The binder, a nanobody, covered a surface of the DUF3617 family protein from Pseudocitrobacter faecalis made up largely of strands and adjoining loops, where nonpolar side chains lay among lysines and small polar residues. All structures and binding effects described here were predicted by a model, and none was measured in an experiment.

Target sequence: MKRVKLAAIFAFTLAGSHSAMALDIQPGEWVRESTGKTTHVCYTEKMVAHLKKISPGNETTKEGCTNKYTKNTDTLLVNETICYKQDTKMHSVVEEKKISDTELRMNIKMDLESGGKKASFNTETVEKFVGKECSEASKGKAQK

Starting binder: EVQLVESGGGLVQAGGSLRLSCVASGIIIGSPPLAWYRQPPGNERDWVATIAPDFITYADSVKGRFTVSRDNAKNTLYLQMNSLEPEDTATYYCWDWQNQIWGQGTLVTVSS

Residues are numbered sequentially along each chain, without an antibody numbering scheme. At the start, binder CDR3 lay against target C65, C83, K85 and M90, CDR2 against target L112, S114 and K117, and the framework against target K85 and Q86. Each mutant was made from the running best and compared with it.

## Mutant 1: Q98L

Q98L ranked far higher than the starting design and became the running best. In CDR3, the glutamine had touched target I108, whereas leucine reached both I108 and M110. The pose shifted, and binder W47 gained packing against target Q86. A nonpolar side chain probably suited this greasy patch better than an amide.

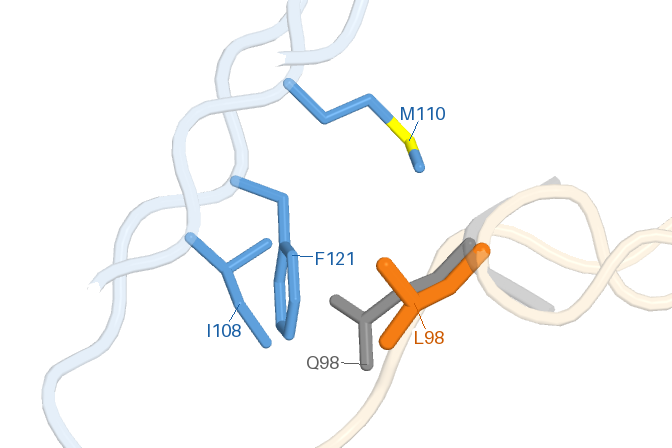
Q98L beside target I108, M110 and F121, with the old side chain gray, the new one orange and target residues blue. Here and below, any dashes link polar atoms that lie close in one sampled model; the discussion ignores those that don't recur across predictions.

## Mutant 2: W97Y/L98Q

W97Y/L98Q was expected to be a much weaker binder. In CDR3, the tryptophan had spanned target C83, K85, T88, M90, M110 and L112, while the leucine met target I108 and M110. The model could not place the mutant reliably, so neither change could be judged from new contacts.

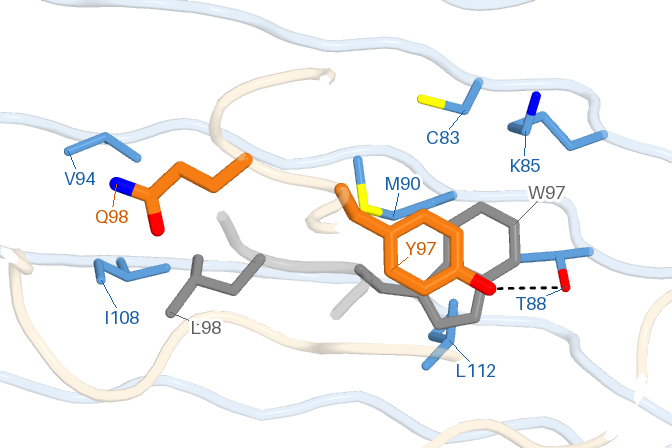
W97Y/L98Q near target C83, K85, M90 and I108.

## Mutant 3: W97Y

W97Y alone also ranked far lower, even with binder L98 retained. Tyrosine hydrogen-bonded to target T88 and still touched M110 and L112, but gave up C83, K85 and M90. The binder shifted, and its framework Y37 lost target K85. The new hydrogen bond apparently did not make up for the lost packing.

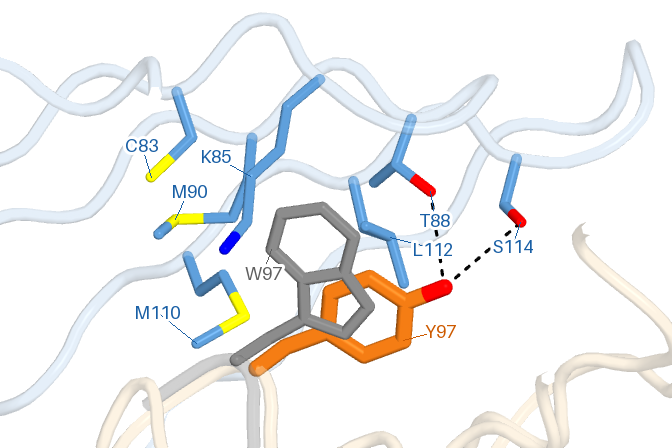
W97Y among target C83, K85, T88, M90 and L112.

## Mutant 4: L98F

L98F gave a lower-ranking design. Phenylalanine kept target I108 but exchanged M110 for V94. As the pose moved, binder P33 lost target L112 and binder F55 lost target S114. The rigid ring may have fitted less well than leucine, despite being nonpolar too.

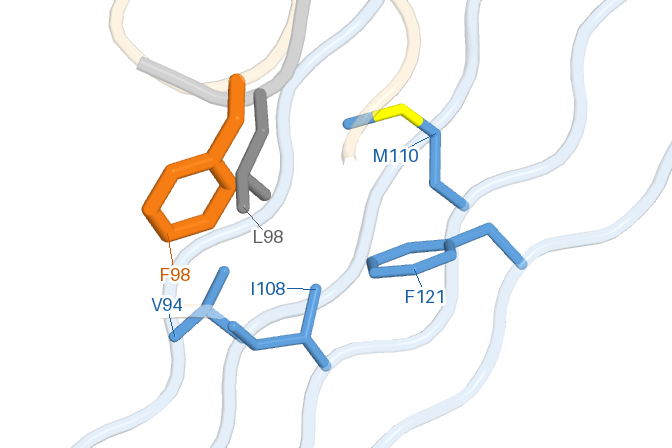
L98F with target V94, I108 and M110.

## Mutant 5: Q100S

With Q100S, the design was expected to be a weaker binder. This CDR3 glutamine had rested on target C65 and hydrogen-bonded to N67, whereas serine only grazed target C65, T81 and C83. Although binder W95 picked up target C65, serine was probably too short to serve this site.

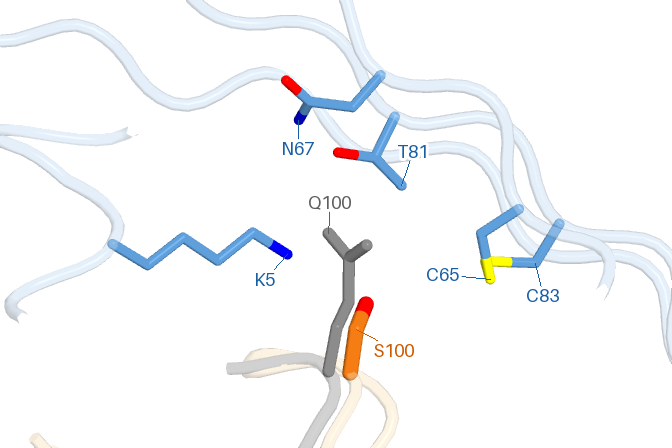
Q100S near target C65, N67, T81 and C83.

## Mutant 6: I29D

I29D ranked lower. The CDR1 isoleucine had leaned on target I108, but aspartate found no lasting partner, and the pose changed. A carboxylate is costly to remove from water, which may have kept it off this nonpolar surface.

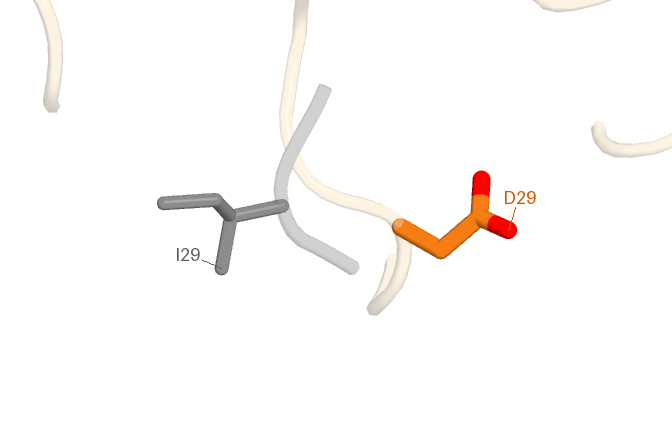
I29D with the old binder laid onto the new pose, where no target residue is close enough to be drawn.

## Mutant 7: T57S/W97F/Q100M

T57S/W97F/Q100M was expected to be a stronger binder and became the running best. In CDR2, serine touched target S114 and hydrogen-bonded to its backbone; threonine had also bonded to that residue. Phenylalanine released target M110 and L112 but held C83, K85 and M90, which tyrosine had lost. Methionine replaced the glutamine's bond to target N67 with packing along T60, C65 and N67, and its backbone bonded to target K62.

In the shifted pose, binder I56 gained a backbone hydrogen bond to target K117, while binder L98 left target I108. The gain could not be assigned to any single change.

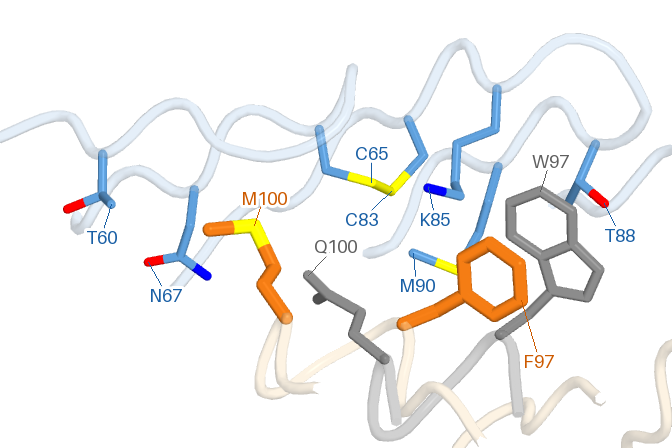
W97F and Q100M against target T60, C65, N67, C83, K85 and M90.

## Mutant 8: L98Q

L98Q ranked about level with the running best and was not kept. Leucine had by now lain against target M90 and M110, while glutamine made a backbone hydrogen bond to target N67. Binder G26 also gained a backbone bond to target A142. These bonds may have offset the lost packing, and leucine's earlier advantage seemed to depend on the pose and neighboring residues.

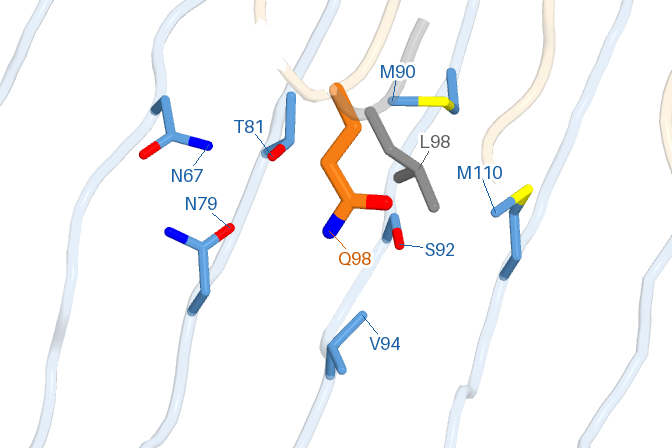
L98Q near target N67, N79, M90 and M110.

## Mutant 9: P33D/T50I

P33D/T50I ranked far lower. The CDR1 proline had touched target M90 and M110, and the CDR2 threonine had hydrogen-bonded to target S114. No dependable pose emerged. Either a charge beside the methionines or the loss of the hydroxyl could have been responsible.

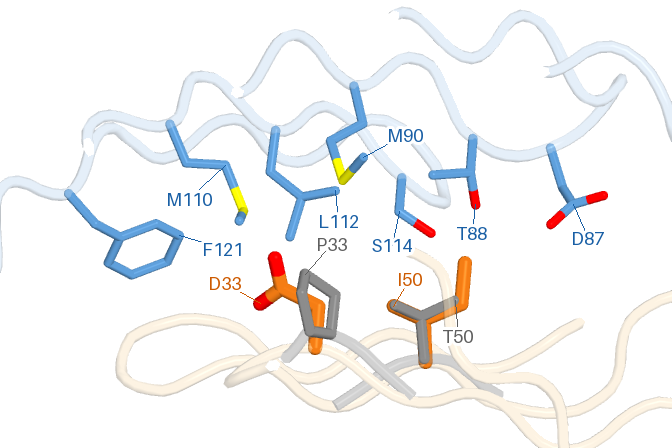
P33D/T50I laid onto the earlier pose, near target M90, M110 and S114.

## Mutant 10: I29R/F97W

A much weaker binder was predicted for I29R/F97W. Arginine kept the isoleucine's contact with target M106 but brought a positive charge close to target R32. Tryptophan retained target C83, T88 and M90 and lost K85. Repulsion was a plausible cause, since tryptophan had been accommodated earlier, but the changes were not separated.

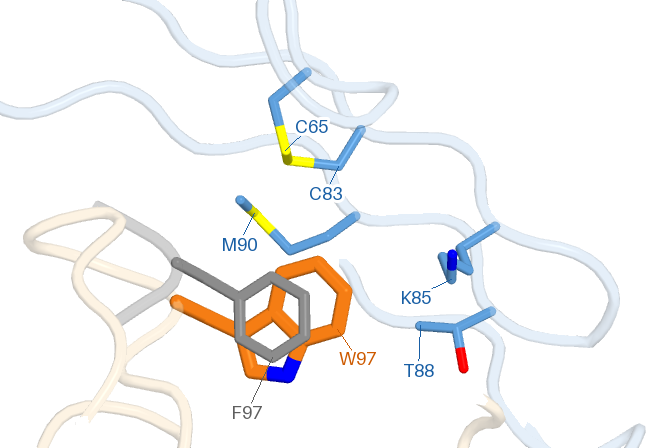
F97W beside target C83, K85, T88 and M90.

## Mutant 11: I29Y/I56H/F97R

I29Y/I56H/F97R fell far lower in the ranking. Previously, binder I29 had touched target M106, the backbone of binder I56 had bonded to target K117, and binder F97 had covered target C83, K85, T88 and M90. The mutant's placement was too uncertain to interpret. Arginine beside target K85 may have been unfavorable, though the other changes could also have contributed.

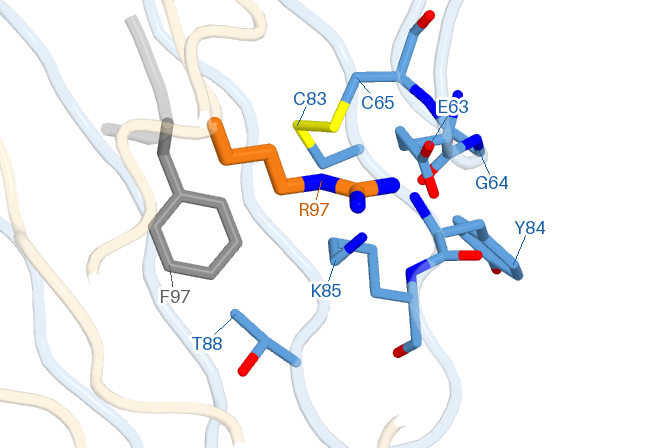
F97R laid onto the earlier pose, near target C83, K85 and T88.

## Mutant 12: I27Q/G30Y/W95N

I27Q/G30Y/W95N was expected to bind much more weakly. In CDR1, glutamine traded the isoleucine's contacts with target Y43 and M47 for V41 and a hydrogen bond to the C42 backbone. Tyrosine, like the glycine before it, only brushed the target. In CDR3, asparagine bonded to target K85, where tryptophan had lain against E63 and K85. Binder Y37 also lost target K85. Together, the polar bonds seemed a poor exchange for the packing.

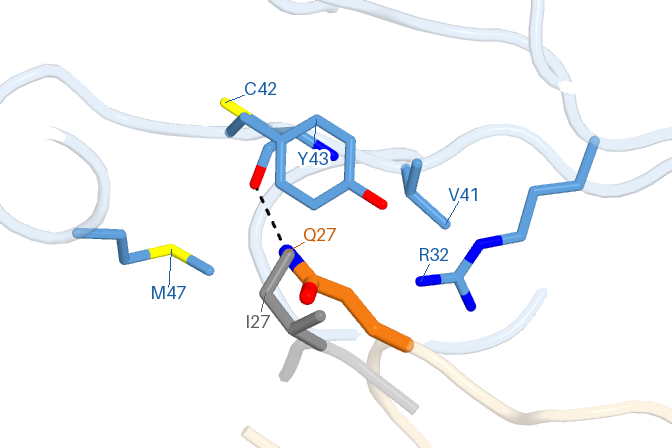
I27Q near target V41, C42, Y43 and M47.

## Mutant 13: M100V

M100V ranked lower. Valine touched target K62 and C65 but lacked the methionine's contacts with T60 and N67 and its backbone bond to K62. Taken with the serine result, this suggested that the position needed reach, and that a short nonpolar group was not enough.

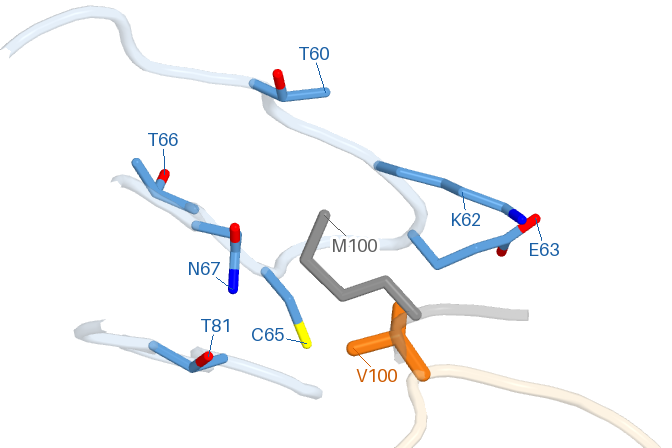
M100V with target T60, K62, C65 and N67.

## Mutant 14: F55Q

F55Q produced a design expected to be a far weaker binder. The CDR2 phenylalanine had covered target L112, S114, K117, K118 and A119, of which glutamine kept only K117 and A119. The pose moved, and binder I56 lost its backbone bond to target K117. The ring probably braced CDR2 against the leucine and the aliphatic parts of the lysines.

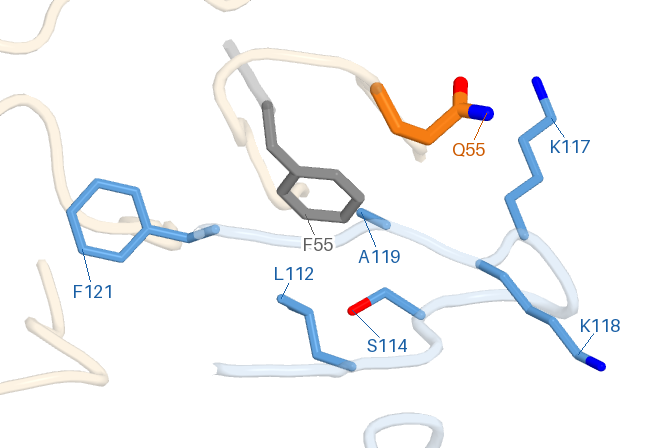
F55Q against target L112, S114, K117, K118 and A119.

## Mutant 15: F55L/W95H/M100Q

F55L/W95H/M100Q ranked far lower. Leucine preserved the phenylalanine's contacts except target L112, and histidine kept target K85 but lost E63. Glutamine touched target C65 and bonded to K85, abandoning T60, K62 and N67. The pose shifted as well. Every changed site lost some packing, so no single cause stood out.

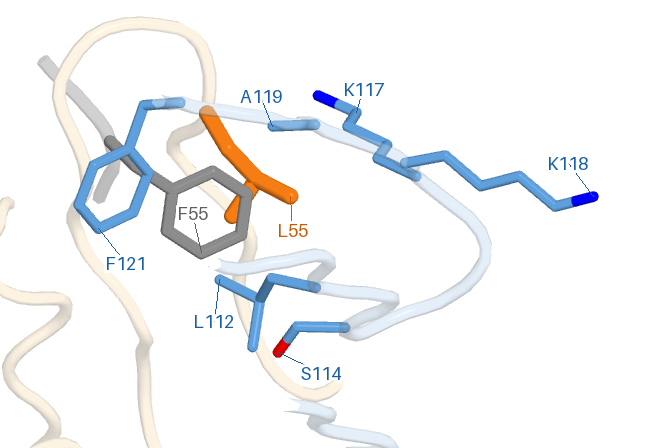
F55L beside target L112, S114, K117 and A119.

## Mutant 16: P33V/P53Q

P33V/P53Q ranked higher and became the running best. Valine held target M90 and M110, as proline had. In CDR2, P53 had only skimmed target F121, whereas glutamine lay against that ring and hydrogen-bonded to target T123. CDR1 contacts also changed: binder I28 met target M47 and L51, and binder I29 moved from target M106 to L77. The glutamine's added contacts offered one explanation, but replacing either proline could also have let its loop settle differently.

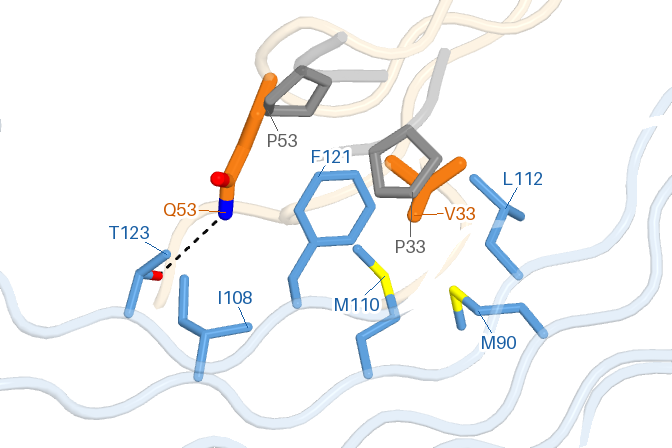
P33V/P53Q near target M90, M110, F121 and T123.

## Mutant 17: A52G/F55W

A52G/F55W was expected to be a much weaker binder. Both original CDR2 residues had touched target F121, and neither replacement did, although tryptophan kept target L112, S114, K117 and A119. Binder Q53 lost its bond to target T123, and binder R45 and W47 lost their backbone bonds to target Q86. Either glycine's flexibility or the larger ring may have unsettled the fit.

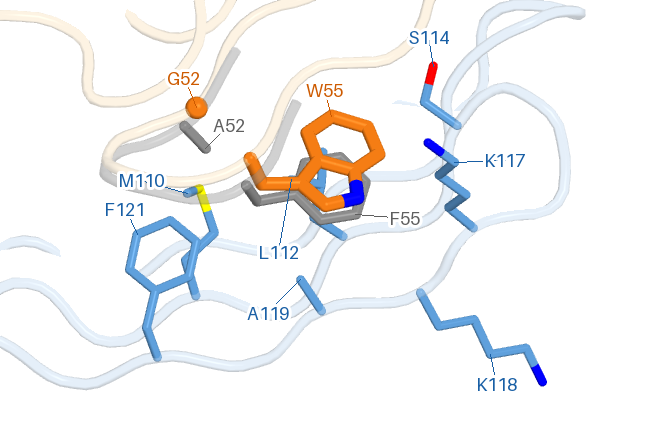
A52G/F55W near target L112, K117, A119 and F121.

## The overall best design

Mutant 16 was the overall best, carrying P33V/P53Q/T57S/W97F/Q98L/Q100M. It ranked far higher than the start, and its interface was predicted with confidence.

Final binder: EVQLVESGGGLVQAGGSLRLSCVASGIIIGSPVLAWYRQPPGNERDWVATIAQDFISYADSVKGRFTVSRDNAKNTLYLQMNSLEPEDTATYYCWDFLNMIWGQGTLVTVSS

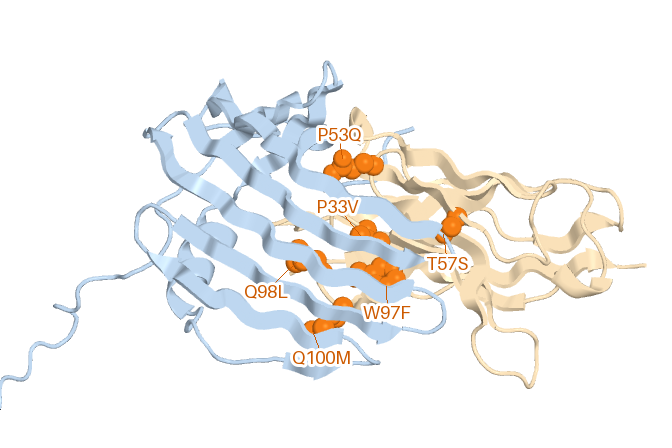
The whole final complex, with the target pale blue, the binder pale orange and side chains that differ from the start as orange spheres.

## What this target wanted from a binder

The predictions favored phenylalanine at binder position 55, over target L112, K117, A119 and F121, and a nonpolar ring at binder 97, against target C83, K85 and M90. Binder 100 did best with a long side chain, with methionine stretching from target T60 to N67. Leucine at binder 98 helped greatly at first but later matched glutamine, and it finally lay by target N67 and N79.

The best design also placed nonpolar binder I28, I29 and V33 on target M47, L77 and M90, respectively, and binder W95 on target E63 and K85. Its hydrogen bonds joined binder T50 and S57 to target S114, binder Q53 to target T123, and the framework to target Q86 and E63. Most of these roles were not tested singly.

The single changes predicted to be harmful, and so to be avoided, were aspartate at binder 29, glutamine at 55, tyrosine at 97, phenylalanine at 98, and serine or valine at 100. Positive charge near target R32 or K85 was also suspect, though tried only in combinations. Overall, the predictions favored hydrogen bonds that accompanied close packing over those that replaced it.